# Mutating a minibinder against a Micrococcales peroxiredoxin

The target was a thioredoxin-dependent peroxiredoxin from Micrococcales.

Target sequence: MAQLEVGQQAPEFTLKNQHGDAVSLSDLRGSKVVLWFYPEAMTSACRSQACDFRDSFGPLEAAGYTVVGVSRDSVEKLASAAETDGLQYTLLSDPDHEVHEQYATWGEKSMYGRTVIGVKRSTFVLDEHGVITHTFYNTKAKGHLAMLNKRLAFGE

Starting minibinder: QSEEEKLRKILKNVLEFFKKIGDEKNFNEMKEVLEDYDLNGYRAIVKITLEFLKEQAEKADEKMRKIYEKQIKKLKELIKNQ

Modelled complex:
Amino acid sequence: MAQLEVGQQAPEFTLKNQHGDAVSLSDLRGSKVVLWFYPEAMTSACRSQACDFRDSFGPLEAAGYTVVGVSRDSVEKLASAAETDGLQYTLLSDPDHEVHEQYATWGEKSMYGRTVIGVKRSTFVLDEHGVITHTFYNTKAKGHLAMLNKRLAFGE
Amino acid sequence: QSEEEKLRKILKNVLEFFKKIGDEKNFNEMKEVLEDYDLNGYRAIVKITLEFLKEQAEKADEKMRKIYEKQIKKLKELIKNQ
């Protein structure tokens, strides 16, 4: 799948959240959205990043953003992650990686001159109409929230 | 030790091997694996690392073949001691 571009309408989806409820991207109109794709809940890197989003949630919300995380984990695993780390924002389950593919976050990584297929850690920022204002493909978990803060000016 | 910790230890050993032999490209790629992959990614990379080292040993002159073969043996031992 081709990478998404700034100015594009974000691809529509409906996924179950950590409570088993269906959430459509269109339900989030009226808020800016930080849409974050990550490989696997409760691994050390992903847990660290999820907790960074938790700690930045107040500043992000004050700046008009909501946070939505997307991974291939089951609804049950996402519920456990949210409970364990006190995650108050939405976590969405894409076990078949269909939404990952729509966002070009499932694809090729390189190792030894070979192609390895997997989740590419990525973040998208959407305006109140669901239009992409920023794309960050192949991000690192460490330092990501600090980089976002500089780009979006939500913390001081 | 968790599976993540065991796999990371194996991959760190491989990272140090690439540093030792001066393989900057694979050293840098392995750094990215350790920093940014998930558990399933670690499993996949351990598997293809063994395959890669075997291929390099087959292509190498005798001196480098012995070096790769020593690392292959070390890697197999680390995997089995899980």

All structures and binding effects here were predicted from modelled interfaces, and none was measured.

## Histidine in place of Asp36, glutamine in place of Leu39

This mutant was predicted to bind worse than the starting design. The binder's Asp36, in helix 2, had rested against target Lys140, while Leu39, in helix 3, only grazed target Glu40 and Thr43. Losing an acid beside a lysine may have hurt, but the mutant could not be placed reliably on the target.

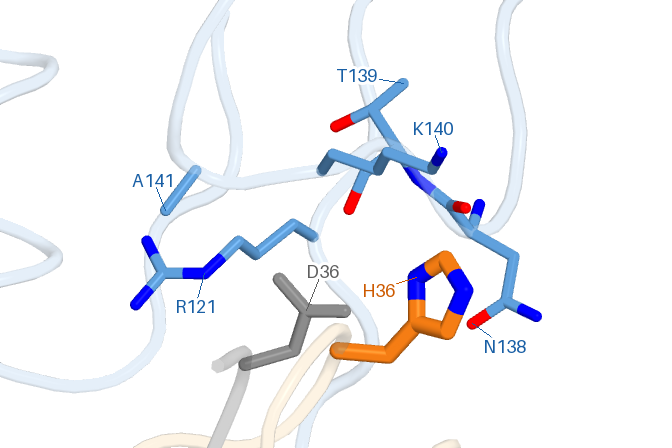
Histidine in place of Asp36 near target Arg121 and Lys140, with the old side chain gray, the new one orange and the target's residues blue. Here and below, any dashes link polar atoms that lie close in one sampled model; the discussion ignores those that don't recur across predictions.

## Methionine in place of Lys25

Predicted affinity decreased with methionine at position 25. The original helix 2 lysine had no consistent partner on the target, and the mutant's binding mode was uncertain, so the contacts did not explain the loss.

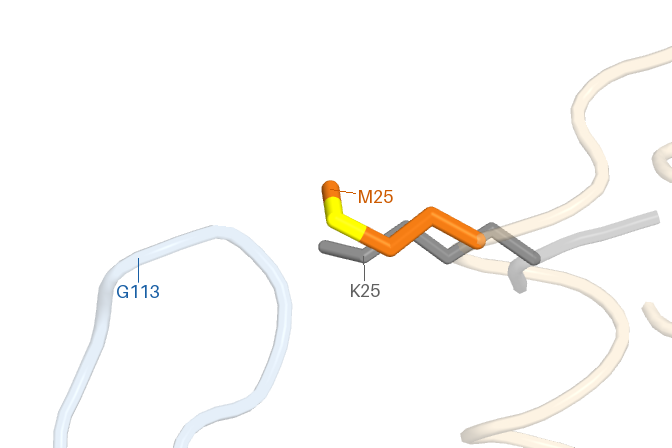
Methionine in place of Lys25, with target Gly113.

## Valine in place of Thr49, lysine in place of Phe52

These helix 3 mutations were computed to be unfavorable. Both original residues had touched target Tyr112, and Thr49 also hydrogen-bonded to it. Valine resembles threonine but lacks the hydroxyl, and lysine trades an aromatic face for a flexible, charged chain. Either could have loosened the hold on the tyrosine, though no dependable complex emerged to show it.

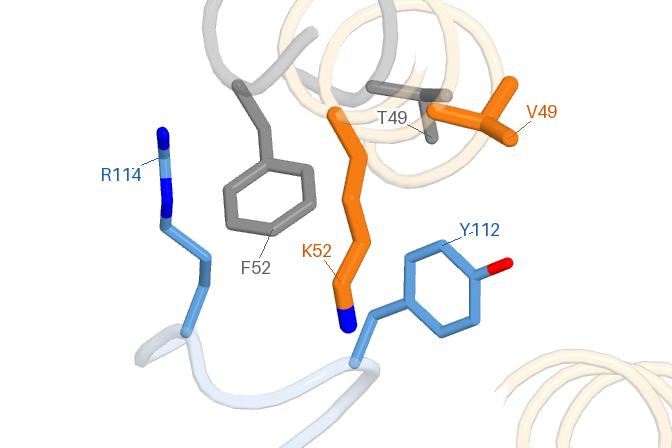
Valine in place of Thr49 and lysine in place of Phe52, with target Tyr112 and Arg114.

## Asparagine in place of Glu4, leucine in place of Ile48

The pair was predicted to be deleterious. In helix 1, Glu4 had made hydrogen bonds to target Ser44, including its backbone, which a shorter, neutral asparagine might struggle to keep. Ile48, in helix 3, had lain against target Met111 and Tyr112. The mutant's placement was unresolved, and neither mutation could be singled out.

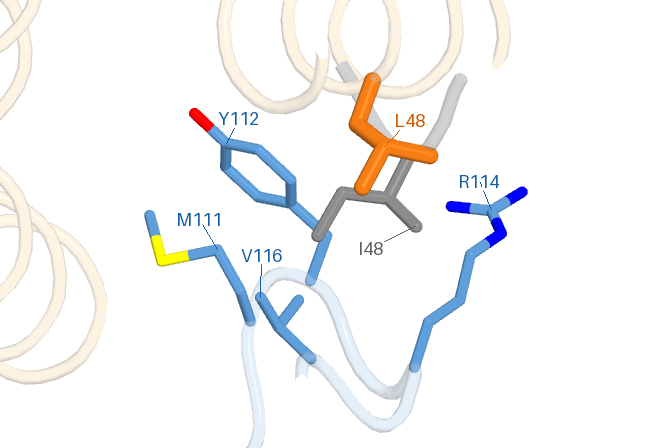
Leucine in place of Ile48, with target Met111, Tyr112, Arg114 and Val116.

## Leucine in place of both Ala44 and Ile48

Predicted affinity increased, and this double mutant became the incumbent. The binder's Ala44 had made no lasting contact, whereas leucine reached from helix 3 to target Val116. Leu48 met target Tyr112 and Arg114, where isoleucine had met Met111 and Tyr112. Elsewhere, binder Glu35 settled against target Lys140 and hydrogen-bonded to the Ala141 backbone.

Better nonpolar packing was a plausible cause, though the credit could not be divided between the leucines. Leu48 had also appeared in the previous mutant, so it did not guarantee a gain.

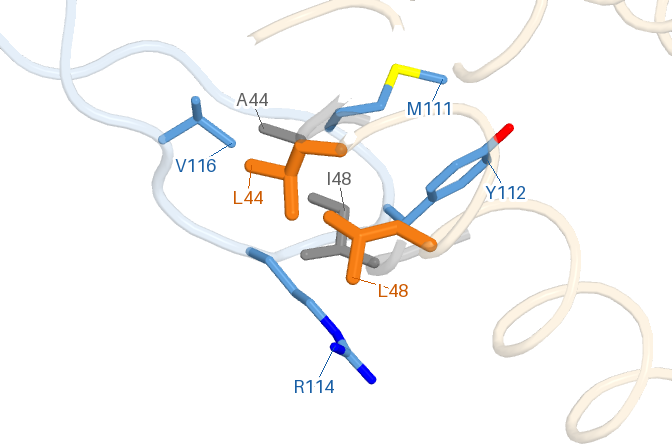
Leucines in place of Ala44 and Ile48, with target Met111, Tyr112, Arg114 and Val116.

## Phenylalanine in place of Glu51

Against the new incumbent, phenylalanine at 51 was predicted to be damaging. The helix 3 glutamate had formed a salt bridge with target Arg114, and the ring found no regular partner. Losing that charge pair was the likely cost, and a new hydrogen bond from binder Arg8 to target Ser44 did not make up for it.

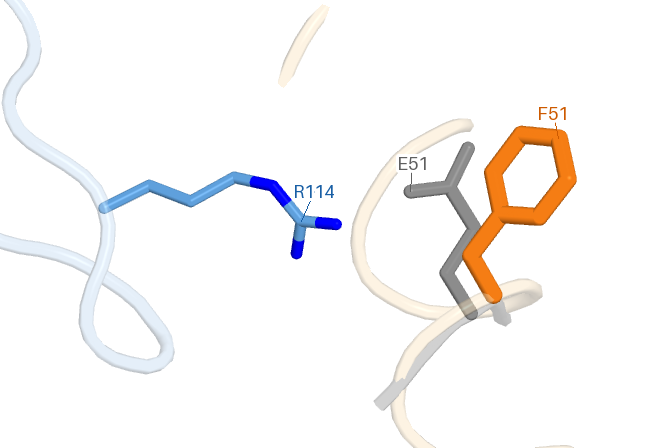
Phenylalanine in place of Glu51, with target Arg114.

## Threonine in place of Glu4, asparagine in place of Glu29

Together these were computed to be unfavorable. Glu4 had touched target Thr43 and Ser44 and hydrogen-bonded to the serine's backbone; the shorter threonine bonded to target Glu40 instead. In helix 2, Asn29 kept the glutamate's contact with target Met111.

Binder Asp38 gained a salt bridge to target Arg72, while binder Glu35 let go of Lys140 and Ala141. These scattered changes suggested that the binder had shifted, perhaps for want of its Ser44 anchor.

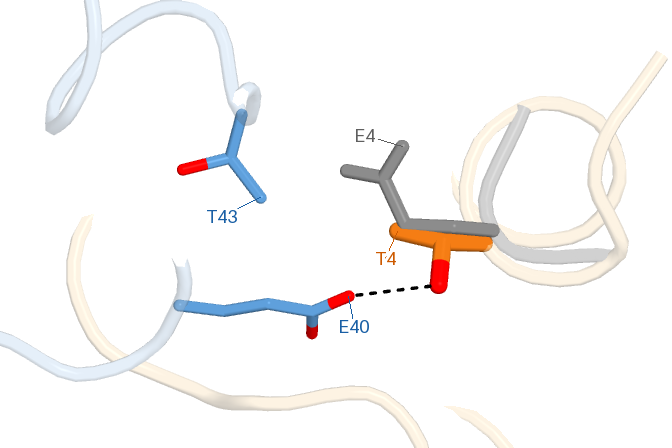
Threonine in place of Glu4 near target Glu40 and Thr43, with the old binder laid onto the new pose.

## Asparagine in place of Asp36, valine in place of Thr49

This mutant was predicted to bind far worse. In the incumbent, Asp36 made a salt bridge with target Arg121 and a backbone hydrogen bond to Lys109, and Thr49 still bonded to target Tyr112. Both replacements roughly preserved shape, but one removed a charge and the other a hydroxyl. That pointed to the importance of polar chemistry, although the mutant had no trustworthy pose to inspect.

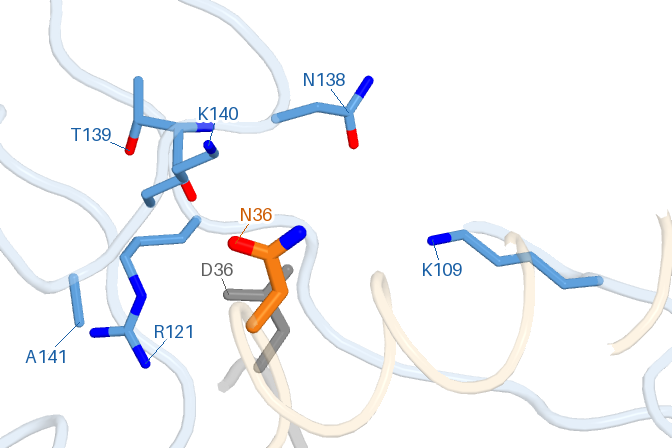
Asparagine in place of Asp36, with target Lys109, Arg121 and Lys140.

## Glutamate in place of Asp38, valine in place of Ile45

Predicted affinity fell with these conservative mutations. Like the aspartate, Glu38 in the binder's loop touched target Pro39 and Glu40, leaving two negative charges close together. Val45, in helix 3, still met target Met111.

The differences lay nearby. Binder Glu35 gained a salt bridge to Lys140 but lost its bond to the Ala141 backbone, and binder Asp36 lost its backbone bond to Lys109. A small disturbance around the loop may have been responsible.

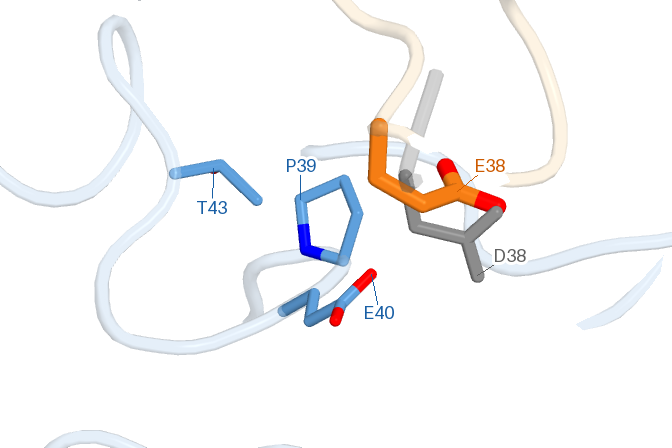
Glutamate in place of Asp38, with target Pro39, Glu40 and Thr43.

## Tryptophan in place of Gly41

The tryptophan was predicted to be neutral, and the incumbent stayed. Glycine had offered the target no steady contact from this spot in helix 3, whereas the large ring spread across target Lys109, Ser110, Met111 and Val116.

Binder Asp36 gained a salt bridge to Lys109 and a backbone bond to Arg121, and binder Tyr37 reached target Ala45. However, binder Glu35 lost its contacts with Arg121, Lys140 and Ala141, so the gains and losses may have cancelled.

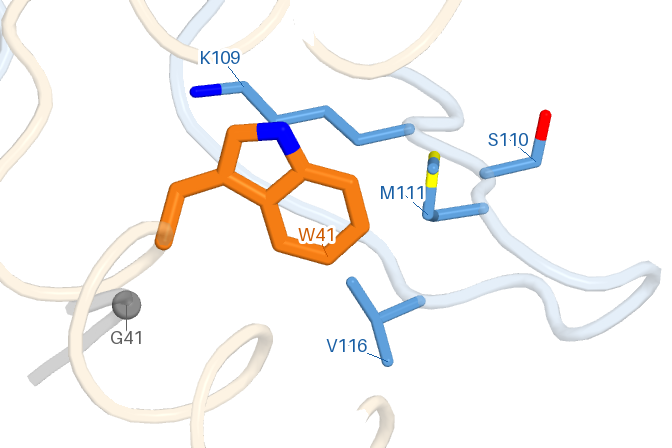
Tryptophan in place of Gly41, with target Lys109, Ser110, Met111 and Val116.

## Asparagine in place of Ile45, isoleucine in place of Thr49

This combination was predicted to be severely damaging, and the model could not settle on a complex. It put a polar amide where Ile45 had touched target Met111, and a purely nonpolar side chain where Thr49 had bonded to target Tyr112. The result echoed both mutants carrying Val49, though each also had a second mutation.

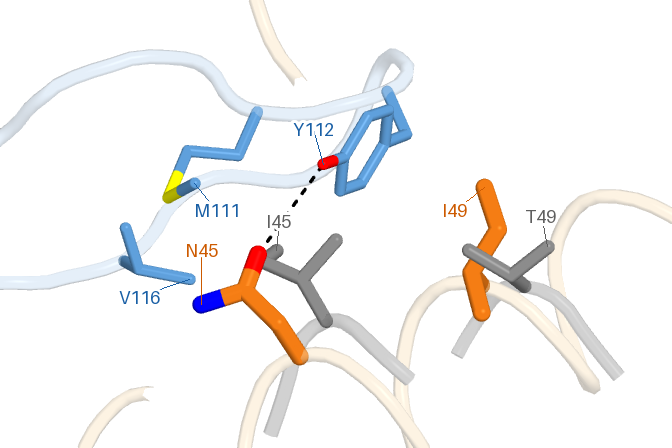
Asparagine in place of Ile45 and isoleucine in place of Thr49, with target Met111, Tyr112 and Val116.

## Isoleucine in place of Glu29

This single mutation sharply decreased predicted affinity. Glu29 had lain against target Met111, which might seem to invite a hydrophobic neighbor. Perhaps the site needed glutamate's length and polar tip, but with no credible placement for the mutant, the cause remained open.

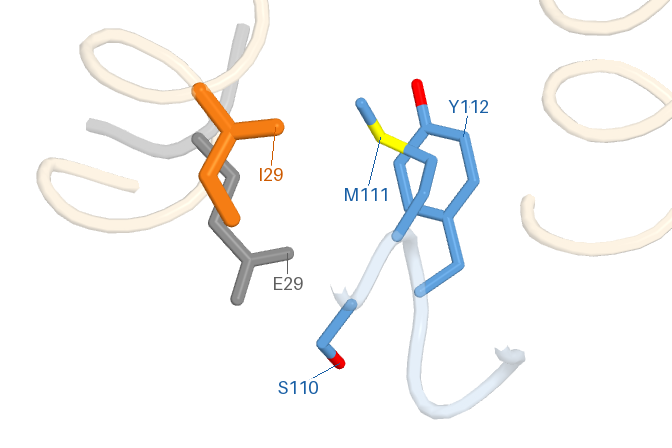
Isoleucine in place of Glu29, with target Ser110, Met111 and Tyr112.

## Arginine in place of Leu39, tryptophan in place of Leu48

The two larger side chains were predicted to be tolerated, with no clear gain, and were not carried forward. Arg39 kept the backbone hydrogen bond to target Glu40 and added a salt bridge to it, but also approached the like-charged target Lys77. Trp48 retained target Tyr112 and Arg114 and extended to Thr115 and Val116. Repulsion may have offset some of the benefit; a broader interface did not by itself improve the prediction.

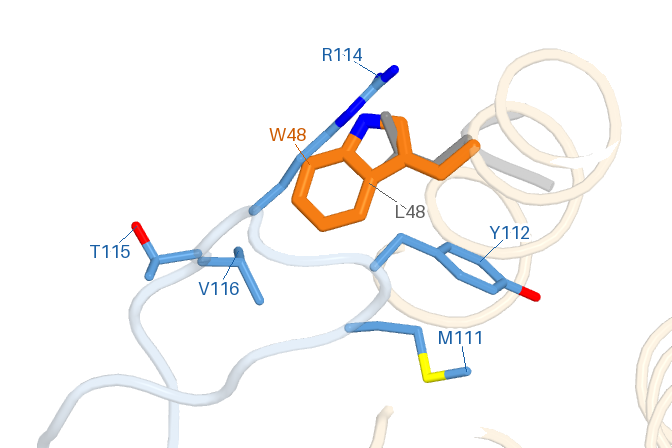
Tryptophan in place of Leu48, with target Tyr112, Arg114, Thr115 and Val116.

## Asparagine in place of Glu29, tyrosine in place of Glu35

These helix 2 mutations were computed to be strongly unfavorable, and left the binder's position in doubt. Glu29 had touched target Met111. Glu35 had rested against target Lys140 and Ala141, with backbone-mediated bonds to Arg121 and Ala141. Removing two acids from a helix facing basic target residues may have been costly, though neither mutation was tested alone.

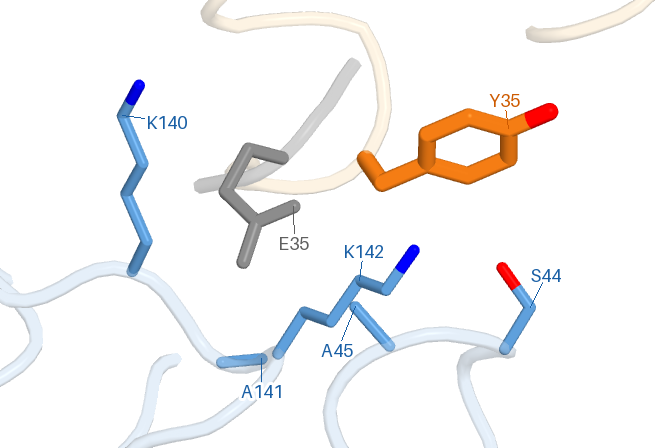
Tyrosine in place of Glu35, with target Lys140, Ala141 and Lys142.

## Tryptophan in place of Gly41, threonine in place of Ile45

This mutant was predicted to bind better and took over as the incumbent. Trp41 again covered target Lys109, Ser110, Met111 and Val116, with the same gains at binder Asp36 and Tyr37 and the same losses at Glu35. Thr45 only brushed target Met111 and Tyr112, where isoleucine had sat against Met111.

Since tryptophan alone had been neutral, threonine made the difference in this setting. A smaller neighbor, one helical turn away, may have let the ring sit more comfortably. The earlier valine and asparagine at 45 had come with other mutations and without the tryptophan.

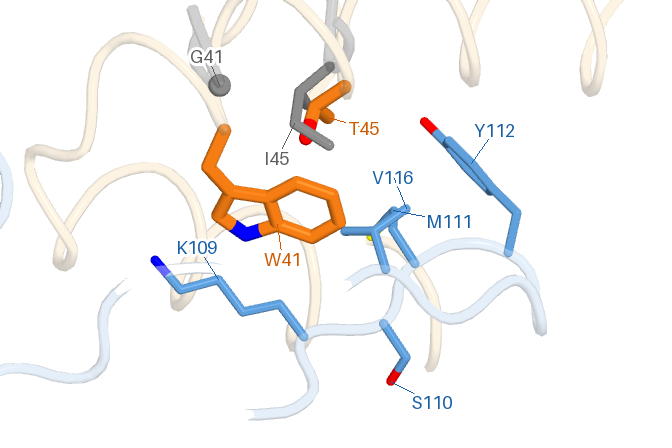
Tryptophan in place of Gly41 and threonine in place of Ile45, with target Lys109, Ser110, Met111, Tyr112 and Val116.

## Aspartate in place of Tyr37, lysine in place of Glu55

Predicted affinity was essentially unchanged, so the incumbent stood. In the loop, Asp37 kept the contact with target Ala45 and the backbone bond to Arg121, but lost Ala141 and Lys142. In helix 3, Lys55 replaced a salt bridge to target Arg114 with a pairing of like charges.

Meanwhile, binder Glu35 regained target Lys140, and binder Asp38 and Leu39 eased away from target Glu40. Relief of the Asp38 repulsion may have compensated, or the lost contacts may have mattered little.

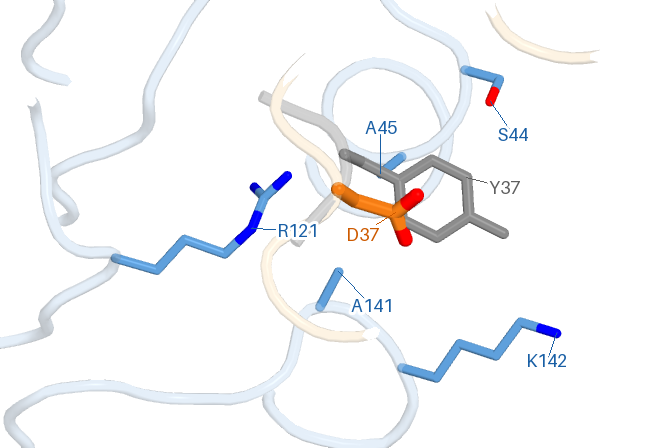
Aspartate in place of Tyr37, with target Ala45, Arg121, Ala141 and Lys142.

## Tryptophan in place of Asn26, tyrosine in place of Thr49

The aromatic pair was predicted to be highly deleterious. Asn26, in helix 2, had touched target Met111 and Tyr112, and Thr49 had bonded to that same tyrosine from helix 3. Two bulky rings probably crowded the space it occupied, though no convincing complex was available to confirm this.

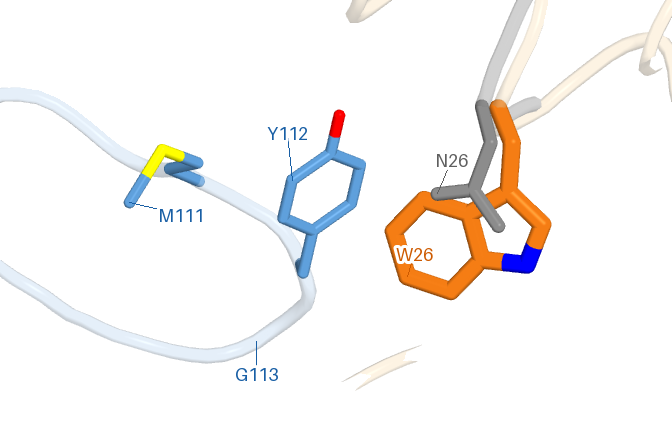
Tryptophan in place of Asn26, with target Met111, Tyr112 and Gly113.

## Alanine in place of Leu44

Restoring the original alanine was predicted to be advantageous, and this mutant became the incumbent. Leucine had pressed against target Val116, which alanine hardly reached. With Trp41 now covering that valine, the leucine may have become redundant or crowded its neighbor. A residue that had arrived in a favorable pair was no longer an asset in its new surroundings.

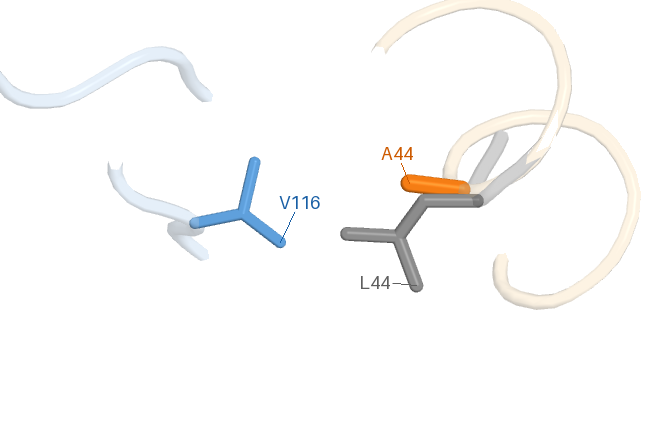
Alanine in place of Leu44, with target Val116.

## What this target wants from a binder

That last mutant was the best overall, with a confidently modelled interface and far better predicted binding than the start. It carried tryptophan in place of Gly41, threonine in place of Ile45 and leucine in place of Ile48.

Final minibinder: QSEEEKLRKILKNVLEFFKKIGDEKNFNEMKEVLEDYDLNWYRATVKLTLEFLKEQAEKADEKMRKIYEKQIKKLKELIKNQ

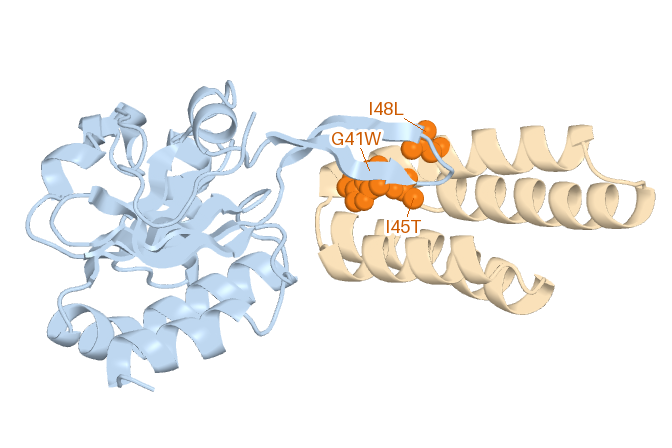
The final complex, with the target pale blue, the binder pale orange and side chains that differ from the start as orange spheres.

The predictions favored a close fit around target Met111 and Tyr112. Binder Phe18, Asn26, Leu48, Thr49 and Phe52 surrounded the tyrosine, while Asn26, Glu29 and Met30 met the methionine. Position 49 appeared to need a small hydrogen-bonding side chain, since every mutant replacing its threonine lost ground, albeit always with a second mutation. Position 48 could accommodate leucine or a larger ring. Against target Lys109, Ser110, Met111 and Val116, the favored arrangement was a large aromatic at binder position 41 with small neighbors at 44 and 45.

Around that core, the predictions favored acids: binder Asp36 for target Lys109 and Arg121, Asp38 for Lys109, and Glu4 for hydrogen bonds to Ser44. Near target Arg114, replacing Glu51 was costly in an earlier incumbent, whereas Glu55 looked more negotiable, as did Tyr37 in the loop.

The predictions argued against replacing binder Glu29 with isoleucine or Lys25 with methionine, stripping acids from helix 2, and crowding target Tyr112 with bulky rings at 26 and 49. They also discouraged adding bulk simply to touch more of the target, since the final gain came from making a side chain smaller.